Scientist: The target is an NlpC/P60 domain-containing protein from Sphingomonadales, possibly just one domain of it. The site spans its N-terminal helix, the end of another helix, a strand and nearby loops.

Target sequence: MNADLAAAALNLIGTPFRLHGRDPARGLDCVGLVAEAMRRAGFHPVPPGGYGLRALSVDALVPHAEASGLAPVPDDGDVVLARVSPVQAHLLVAAPDGFVHAHAGLGRVTFLPGPLPWPVAREWRVLSERP

Starting nanobody: QVQLVESGGGSAQPGGSLRLSCAVSGSGFYPLSAGWFRQAPGKQRELVARINSVGGETNYADSVKGRFTISRDNGWNTVYLQSNSLKPEDSAVYYCNVRVFDRAANALVDYWGQGTQVTVSS

Backbone model:
């Protein structure tokens, strides 16, 4: 867990959900949440575009994760991709005792107490930190 | 379920100093930022200083830059405002604020103290 990334994500709790949302004043989706939290924590994300809620996949994310400075790890990642259903993947930011995610059903960014209730597809750690 | 208690207010002469403290108690929350605000009679409450958990970044009102310093202990149990070179214009009620993620509420919550008076003689 990266402490600055976790704190940045926790600060976004309550932000409205918006598919493809990248502006916290208007709303965020799960990709937008990760990108905005990374930006606030001093990283330089390159998020994907052109996806549907049900179509966010590992193939769509892997090139953008590498370009954003995220390194794959087997566990304990700062950013986690989970399979919510066979047709739905979900990005989350690791935080103390749980995760922060953009919840489409609730319509907002919220905290999910750990452990995750879904299988994990991929995990990443942030590679660069600003001193 | 966070409680804030301010202390360290009182009277000072121009050029003097006061150290304000804000004791933070409670459980089940994650502090994200803390700040000091002030309100003089007939005026709106204004931000004086803020400290963020992300990067430890601080922000000050222009009127206090170079004179006031916000800090906190490692556990966020106490937030301080070191107020130097005091001026009569600094006279106000000073309020501590802490913004937290409150796990029970599953939400960001702002908690406020009841205020401590600072009076700088003219």
């Amino acid at each position: 867990m990266n402490a600055d990334l976790a704190a940045a994500a926790l600060n976004l709790i309550g932000t409205p959900f918006r598919l493809h949302g990248r502006d916290p004043a208007r709303g965020l989706d799960c990709v937008g949440l990760v990108a905005e939290a990374m930006r606030r924590a001093g990283f330089h994300p390159v998020p994907p575009g052109g996806y549907g809620l049900r179509a966010l996949s590992v193939d769509a994310l892997v090139p953008h994760a590498e370009a954003s400075g995220l390194a794959p790890v087997p566990d304990d990642g700062d950013v986690v991709l989970a399979r919510v259903s066979p047709v739905q993947a979900h990005l989350l930011v690791a935080a103390p005792d749980g995760f922060v995610h953009a919840h489409a059903g609730l319509g907002r960014v919220t905290f999910l107490p750990g452990p995750l209730p879904w299988p994990v597809a991929r995990e990443w750690r942030v590679l660069s930190e600003r001193p | 379920q966070v409680q804030l208690v301010e202390s360290g207010g009182g009277s000072a002469q121009p050029g003097g100093s006061l150290r304000l403290s804000c004791a933070v108690s409670g459980s089940g929350f994650y502090p994200l930022s803390a700040g000091w605000f002030r309100q003089a009679p007939g005026k709106q409450r204004e931000l004086v200083a803020r400290i963020n958990s992300v990067g430890g970044e601080t922000n000050y009102a222009d009127s206090v830059k170079g004179r006031f310093t916000i800090s906190r202990d490692n556990g966020w149990n106490t937030v301080y405002l070191q107020s130097n070179s005091l001026k009569p214009e600094d006279s106000a009620v000073y309020y501590c604020n802490v913004r937290v993620f409150d796990r029970a509420a599953n939400a960001l919550v702002d908690y406020w103290g009841q205020g401590t008076q600072v009076t700088v003689s003219s």

Colleague: Numbering is sequential along each chain, not by an antibody scheme. All the structures and binding changes here are computed, not measured.

Scientist: Is the mutant with L to K at position 32 a poorer binder than the starting design?

Colleague: Yes, it is predicted to be far poorer. In CDR1, L32 rests against the target's A7, L10 and N11, and with K the complex cannot be modelled reliably. A charge probably suits this largely nonpolar helix face badly.

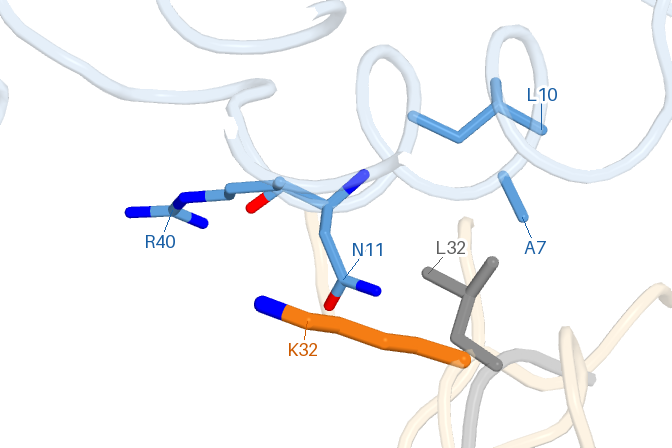
L to K at position 32, overlaid on the earlier pose near target A7, L10 and N11, with the old side chain gray, the new one orange and the target blue. The close-ups each come from a single predicted structure, whose polar contacts are dashed; the text goes by what most predictions agree on, which may be fewer bonds.

Scientist: What affinity change is expected from L to W at position 32, S to Y at 53, G to R at 55 and L to M at 108?

Colleague: A large predicted decrease, with no dependable binding geometry. In CDR2, S53 grazes target D4 and A7, and G55's backbone hydrogen-bonds to D4. In CDR3, L108 touches target N11. Bulkier replacements may crowd the helix, but no mutation can be singled out.

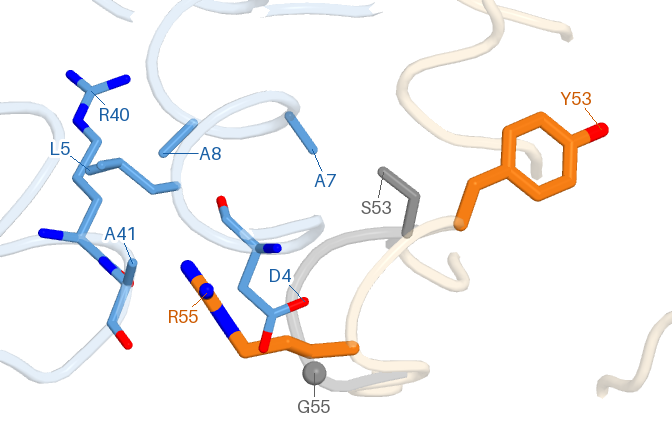
G to R at position 55 and S to Y at 53, overlaid on the earlier pose near target D4, A7 and A41.

Scientist: Does the binder stick better with L to I at position 32, V to M at 54, R to L at 99 and R to V at 103?

Colleague: No, predicted binding is much worse, and the placement is uncertain. V54 sits against target D4, A7 and A8, where a longer chain may not fit. V at 103 also cannot keep R103's salt bridge to target D97.

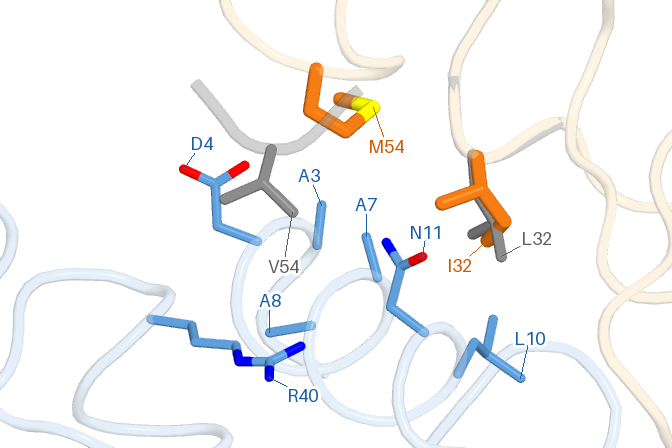
V to M at position 54 and L to I at 32, overlaid on the earlier pose near target D4, A7, A8 and L10.

Scientist: Do Y to D at position 30, L to R at 32, R to V at 103 and N to D at 106 reduce affinity?

Colleague: Yes, computed affinity falls sharply, and no clear arrangement emerges. Y30 leans on target P96, and N106 hydrogen-bonds to the backbone of target F111. Putting charges at both, and at 32, plausibly disrupts the fit.

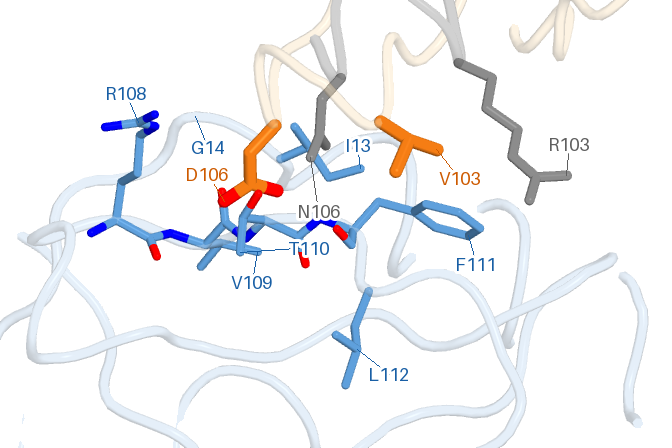
N to D at position 106 and R to V at 103, overlaid on the earlier pose near target I13, T110 and F111.

Scientist: True or false: Y to W at position 30, G to K at 55, R to S at 99 and L to G at 108 strengthen binding.

Colleague: False; predicted binding is far weaker, with no trustworthy model of the complex. W needs more room beside target P96, and G removes the side chain that meets target N11. Either could contribute.

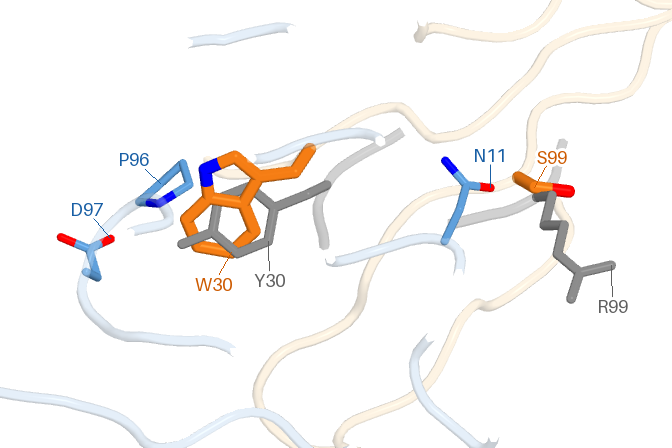
Y to W at position 30 and R to S at 99, with target N11, P96 and D97.

Scientist: Is the mutant with R to K at position 99 a poorer binder?

Colleague: No, it is predicted to bind better, and becomes the working design. Both of these positive CDR3 side chains only brush target N11, so the contacts don't explain the gain.

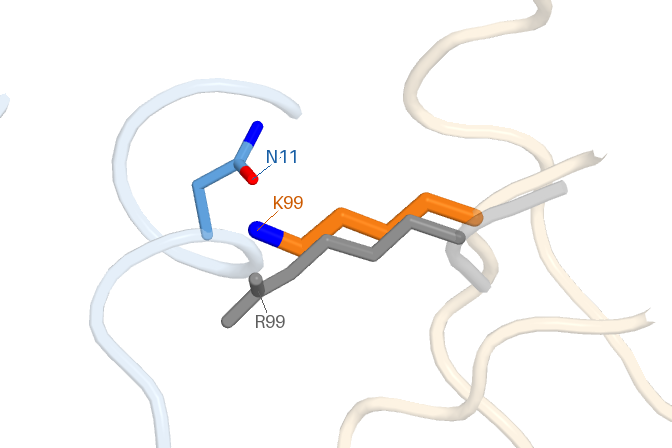
R to K at position 99, beside target N11.

Scientist: What is expected from P to V at position 31, G to N at 55, R to Y at 103 and A to L at 105?

Colleague: A predicted increase in affinity, so these carry forward too. N55 keeps the backbone hydrogen bond to target D4 and adds one to the backbone of target A41. Y103 trades the D97 salt bridge for a hydrogen bond to target P96's backbone and contact with target F111. The binder's N106 also settles against F111, while V54 leaves D4. Positions 31 and 105 make no lasting contact, so 55 and 103 are the likelier contributors.

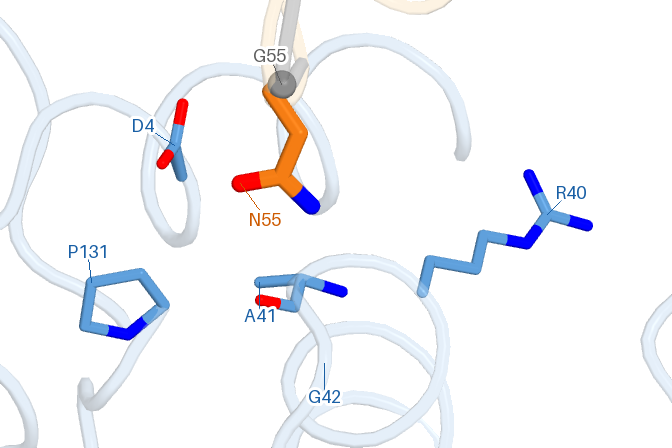
G to N at position 55, with target D4, R40 and A41.

Scientist: Does it stick better with N to E at position 52, N to L at 55, E to A at 57 and L to N at 108?

Colleague: Yes, modelled binding improves, making this the working design. L55 gives up the A41 hydrogen bond but nestles against target D4 and A41, keeping its backbone bond to D4. N108 exchanges contact with target N11 for a hydrogen bond to target L10's backbone. L32 loses target A7, and 52 and 57 form no persistent contacts. Nonpolar bulk at 55 and an amide at 108 may both help.

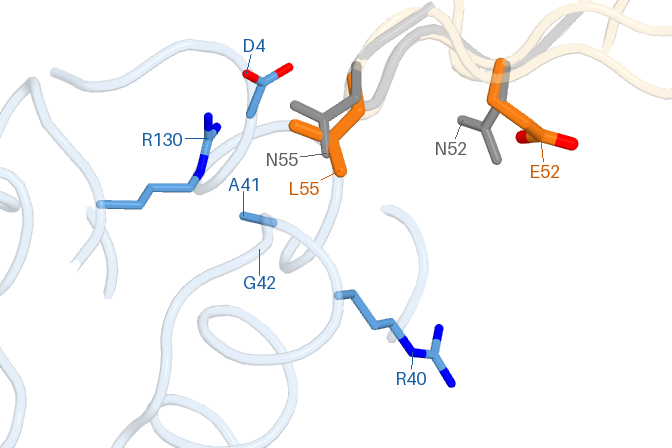
N to L at position 55 and N to E at 52, with target D4, R40 and A41.

Scientist: Do L to G at position 55, K to R at 99, Y to R at 103 and N to L at 108 reduce affinity?

Colleague: Yes, predicted affinity drops with these starting residues restored. G55 keeps only its backbone bond, R99 drifts off target N11, and R103 merely skims target D97. L108 meets target N11 and I13 but loses the L10 bond. Y30 gives up target A7 and L10 for a hydrogen bond to D97, and L32 regains A7. The new contacts apparently don't compensate.

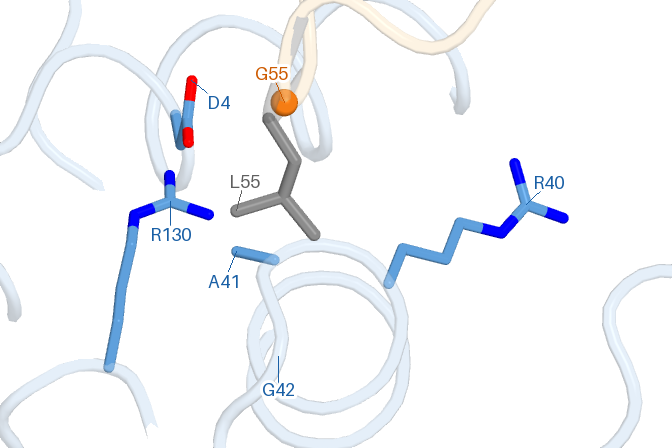
L to G at position 55, with target D4, R40 and A41.

Scientist: True or false: L to N at position 32, V to W at 54, N to I at 106 and N to Y at 108 strengthen binding.

Colleague: False; it is predicted to be much weaker, with no settled position on the target. W may be too large where V54 meets target A7 and A8. I at 106 lacks the amide of N106, which hydrogen-bonds to target T110 and F111's backbone.

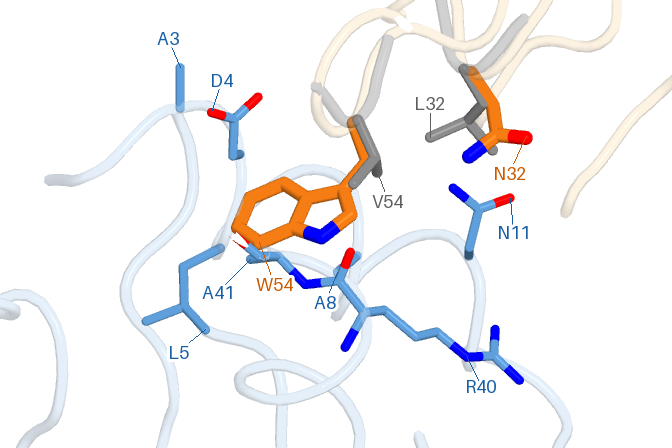
V to W at position 54 and L to N at 32, overlaid on the earlier pose near target D4, A8 and N11.

Scientist: Is the mutant with Y to N at position 30, L to E at 32, S to D at 53 and Y to V at 103 a poorer binder?

Colleague: Yes, far poorer in the prediction, and its docking is unresolved. Y30 covers target A7, L10 and P96, and Y103 lies against target F111. Removing both rings and adding acids by the helix probably strips away nonpolar contact.

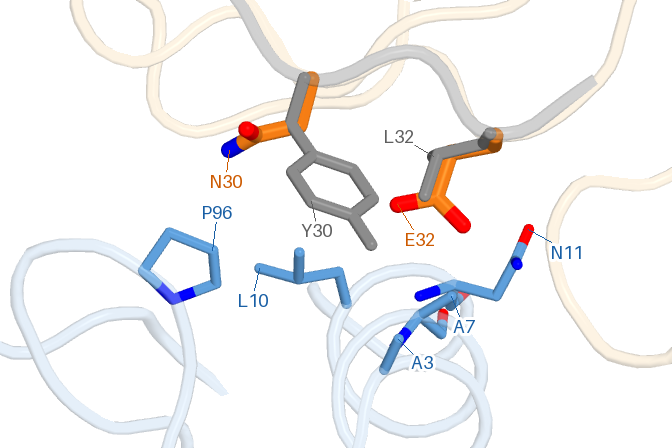
Y to N at position 30 and L to E at 32, overlaid on the earlier pose near target A7, L10, N11 and P96.

Scientist: What is expected from K to Y at position 99, F to L at 101, Y to I at 103 and N to L at 108?

Colleague: A large decrease in computed affinity. F101 spans target L10, I13 and F111, whereas the smaller L misses L10. I103 holds no stable contact, and L108 again swaps its hydrogen bond for target N11 and I13. Y30 leaves target A7 and L10 for D97, and Y99 still only brushes N11. Uncovering L10 may be much of the cost.

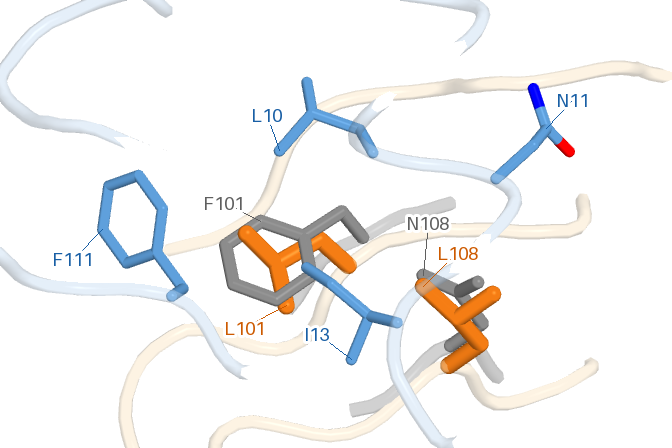
F to L at position 101 and N to L at 108, with target L10, N11, I13 and F111.

Scientist: Does it stick better with Y to L at position 30, V to I at 54, K to H at 99 and F to L at 101?

Colleague: No, predicted binding is far worse, and the binder shifts. L30 hardly reaches target L10 and P96, and L101 again misses L10. I54 moves from target A7 and A8 to A3, A7 and P96, while H99 stays marginal. L32 loses target N11, and L55 loses its D4 bond and A41 contact. The rings may help hold the binder in register.

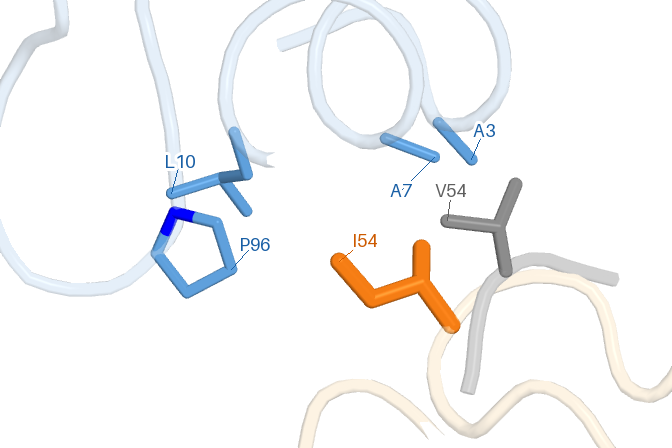
V to I at position 54, with the old binder overlaid on the new pose near target A3, A7, L10 and P96.

Scientist: Do Y to R at position 30, S to I at 53, N to L at 106 and N to A at 108 reduce affinity?

Colleague: Yes, steeply in the model, which cannot place the binder with confidence. Neither L106 nor A108 can make side-chain hydrogen bonds, and R30 brings charge to a nonpolar patch. Their shares of the loss are unknown.

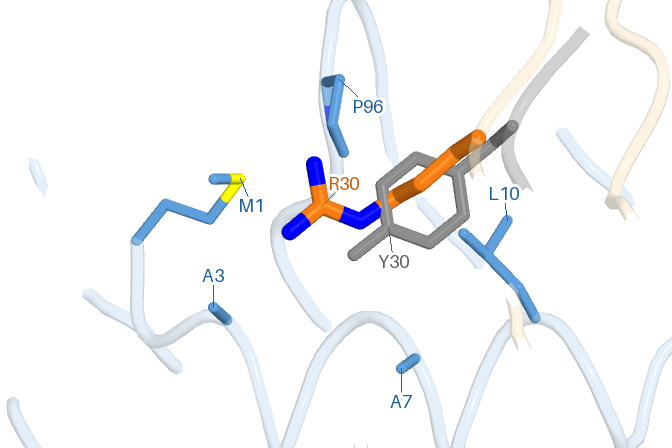
Y to R at position 30, with target A7, L10 and P96.

Scientist: True or false: S to K at position 53, L to K at 55, F to M at 101 and Y to K at 103 strengthen binding.

Colleague: False; predicted binding is far weaker, and the binder moves. K53 forms a salt bridge with target D97. K55 leaves target D4 and A41 to lie against target F99 and pair with E123. M101 ends up by target M1 and A3, and K103 finds no regular partner. These charge pairs seem a poor substitute for the previous fit.

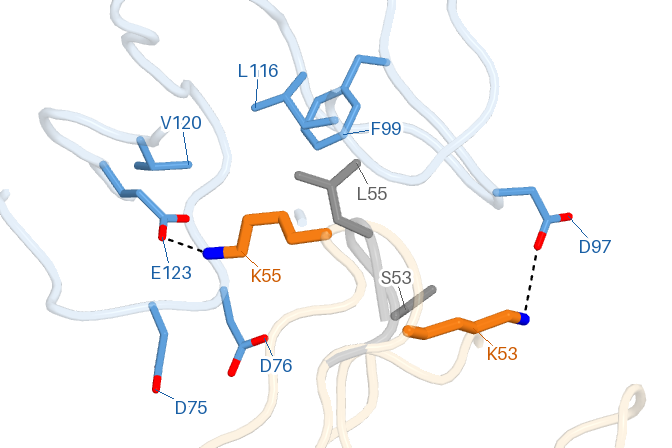
L to K at position 55 and S to K at 53, with the old binder overlaid on the new pose near target D97, F99 and E123.

Scientist: Which design is best overall?

Colleague: The working design, with V31, E52, L55, A57, K99, Y103, L105 and N108 as its changes. It is predicted to bind far better than the start, with a confidently modelled interface.

Final sequence: QVQLVESGGGSAQPGGSLRLSCAVSGSGFYVLSAGWFRQAPGKQRELVARIESVLGATNYADSVKGRFTISRDNGWNTVYLQSNSLKPEDSAVYYCNVKVFDYALNANVDYWGQGTQVTVSS

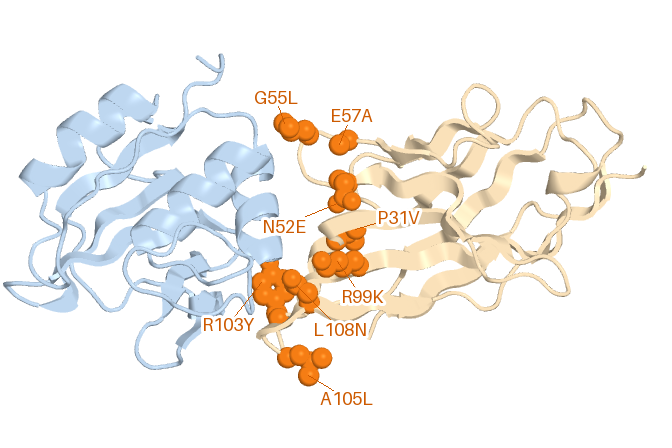
The final complex, with the target pale blue, the binder pale orange and side chains that differ from the start as orange spheres.

Scientist: So what does this target want from a binder?

Colleague: The predictions favor nonpolar cover for its N-terminal helix and the neighboring surface. That means aromatic Y30 and F101 around target L10, L32 beside L10 and N11, compact V54 against A7 and A8, and L55 by D4 and A41. They also favor hydrogen bonds to the target's backbone: Y103 to P96, N106 to F111 and N108 to L10. K beats R at 99, for no evident reason.

They disfavor replacing L32, losing those rings or amides, enlarging 53 or 54, and trading nonpolar contact for salt bridges. Only L to K at position 32 and R to K at 99 appear as lone mutations, so the rest is inferred from combinations.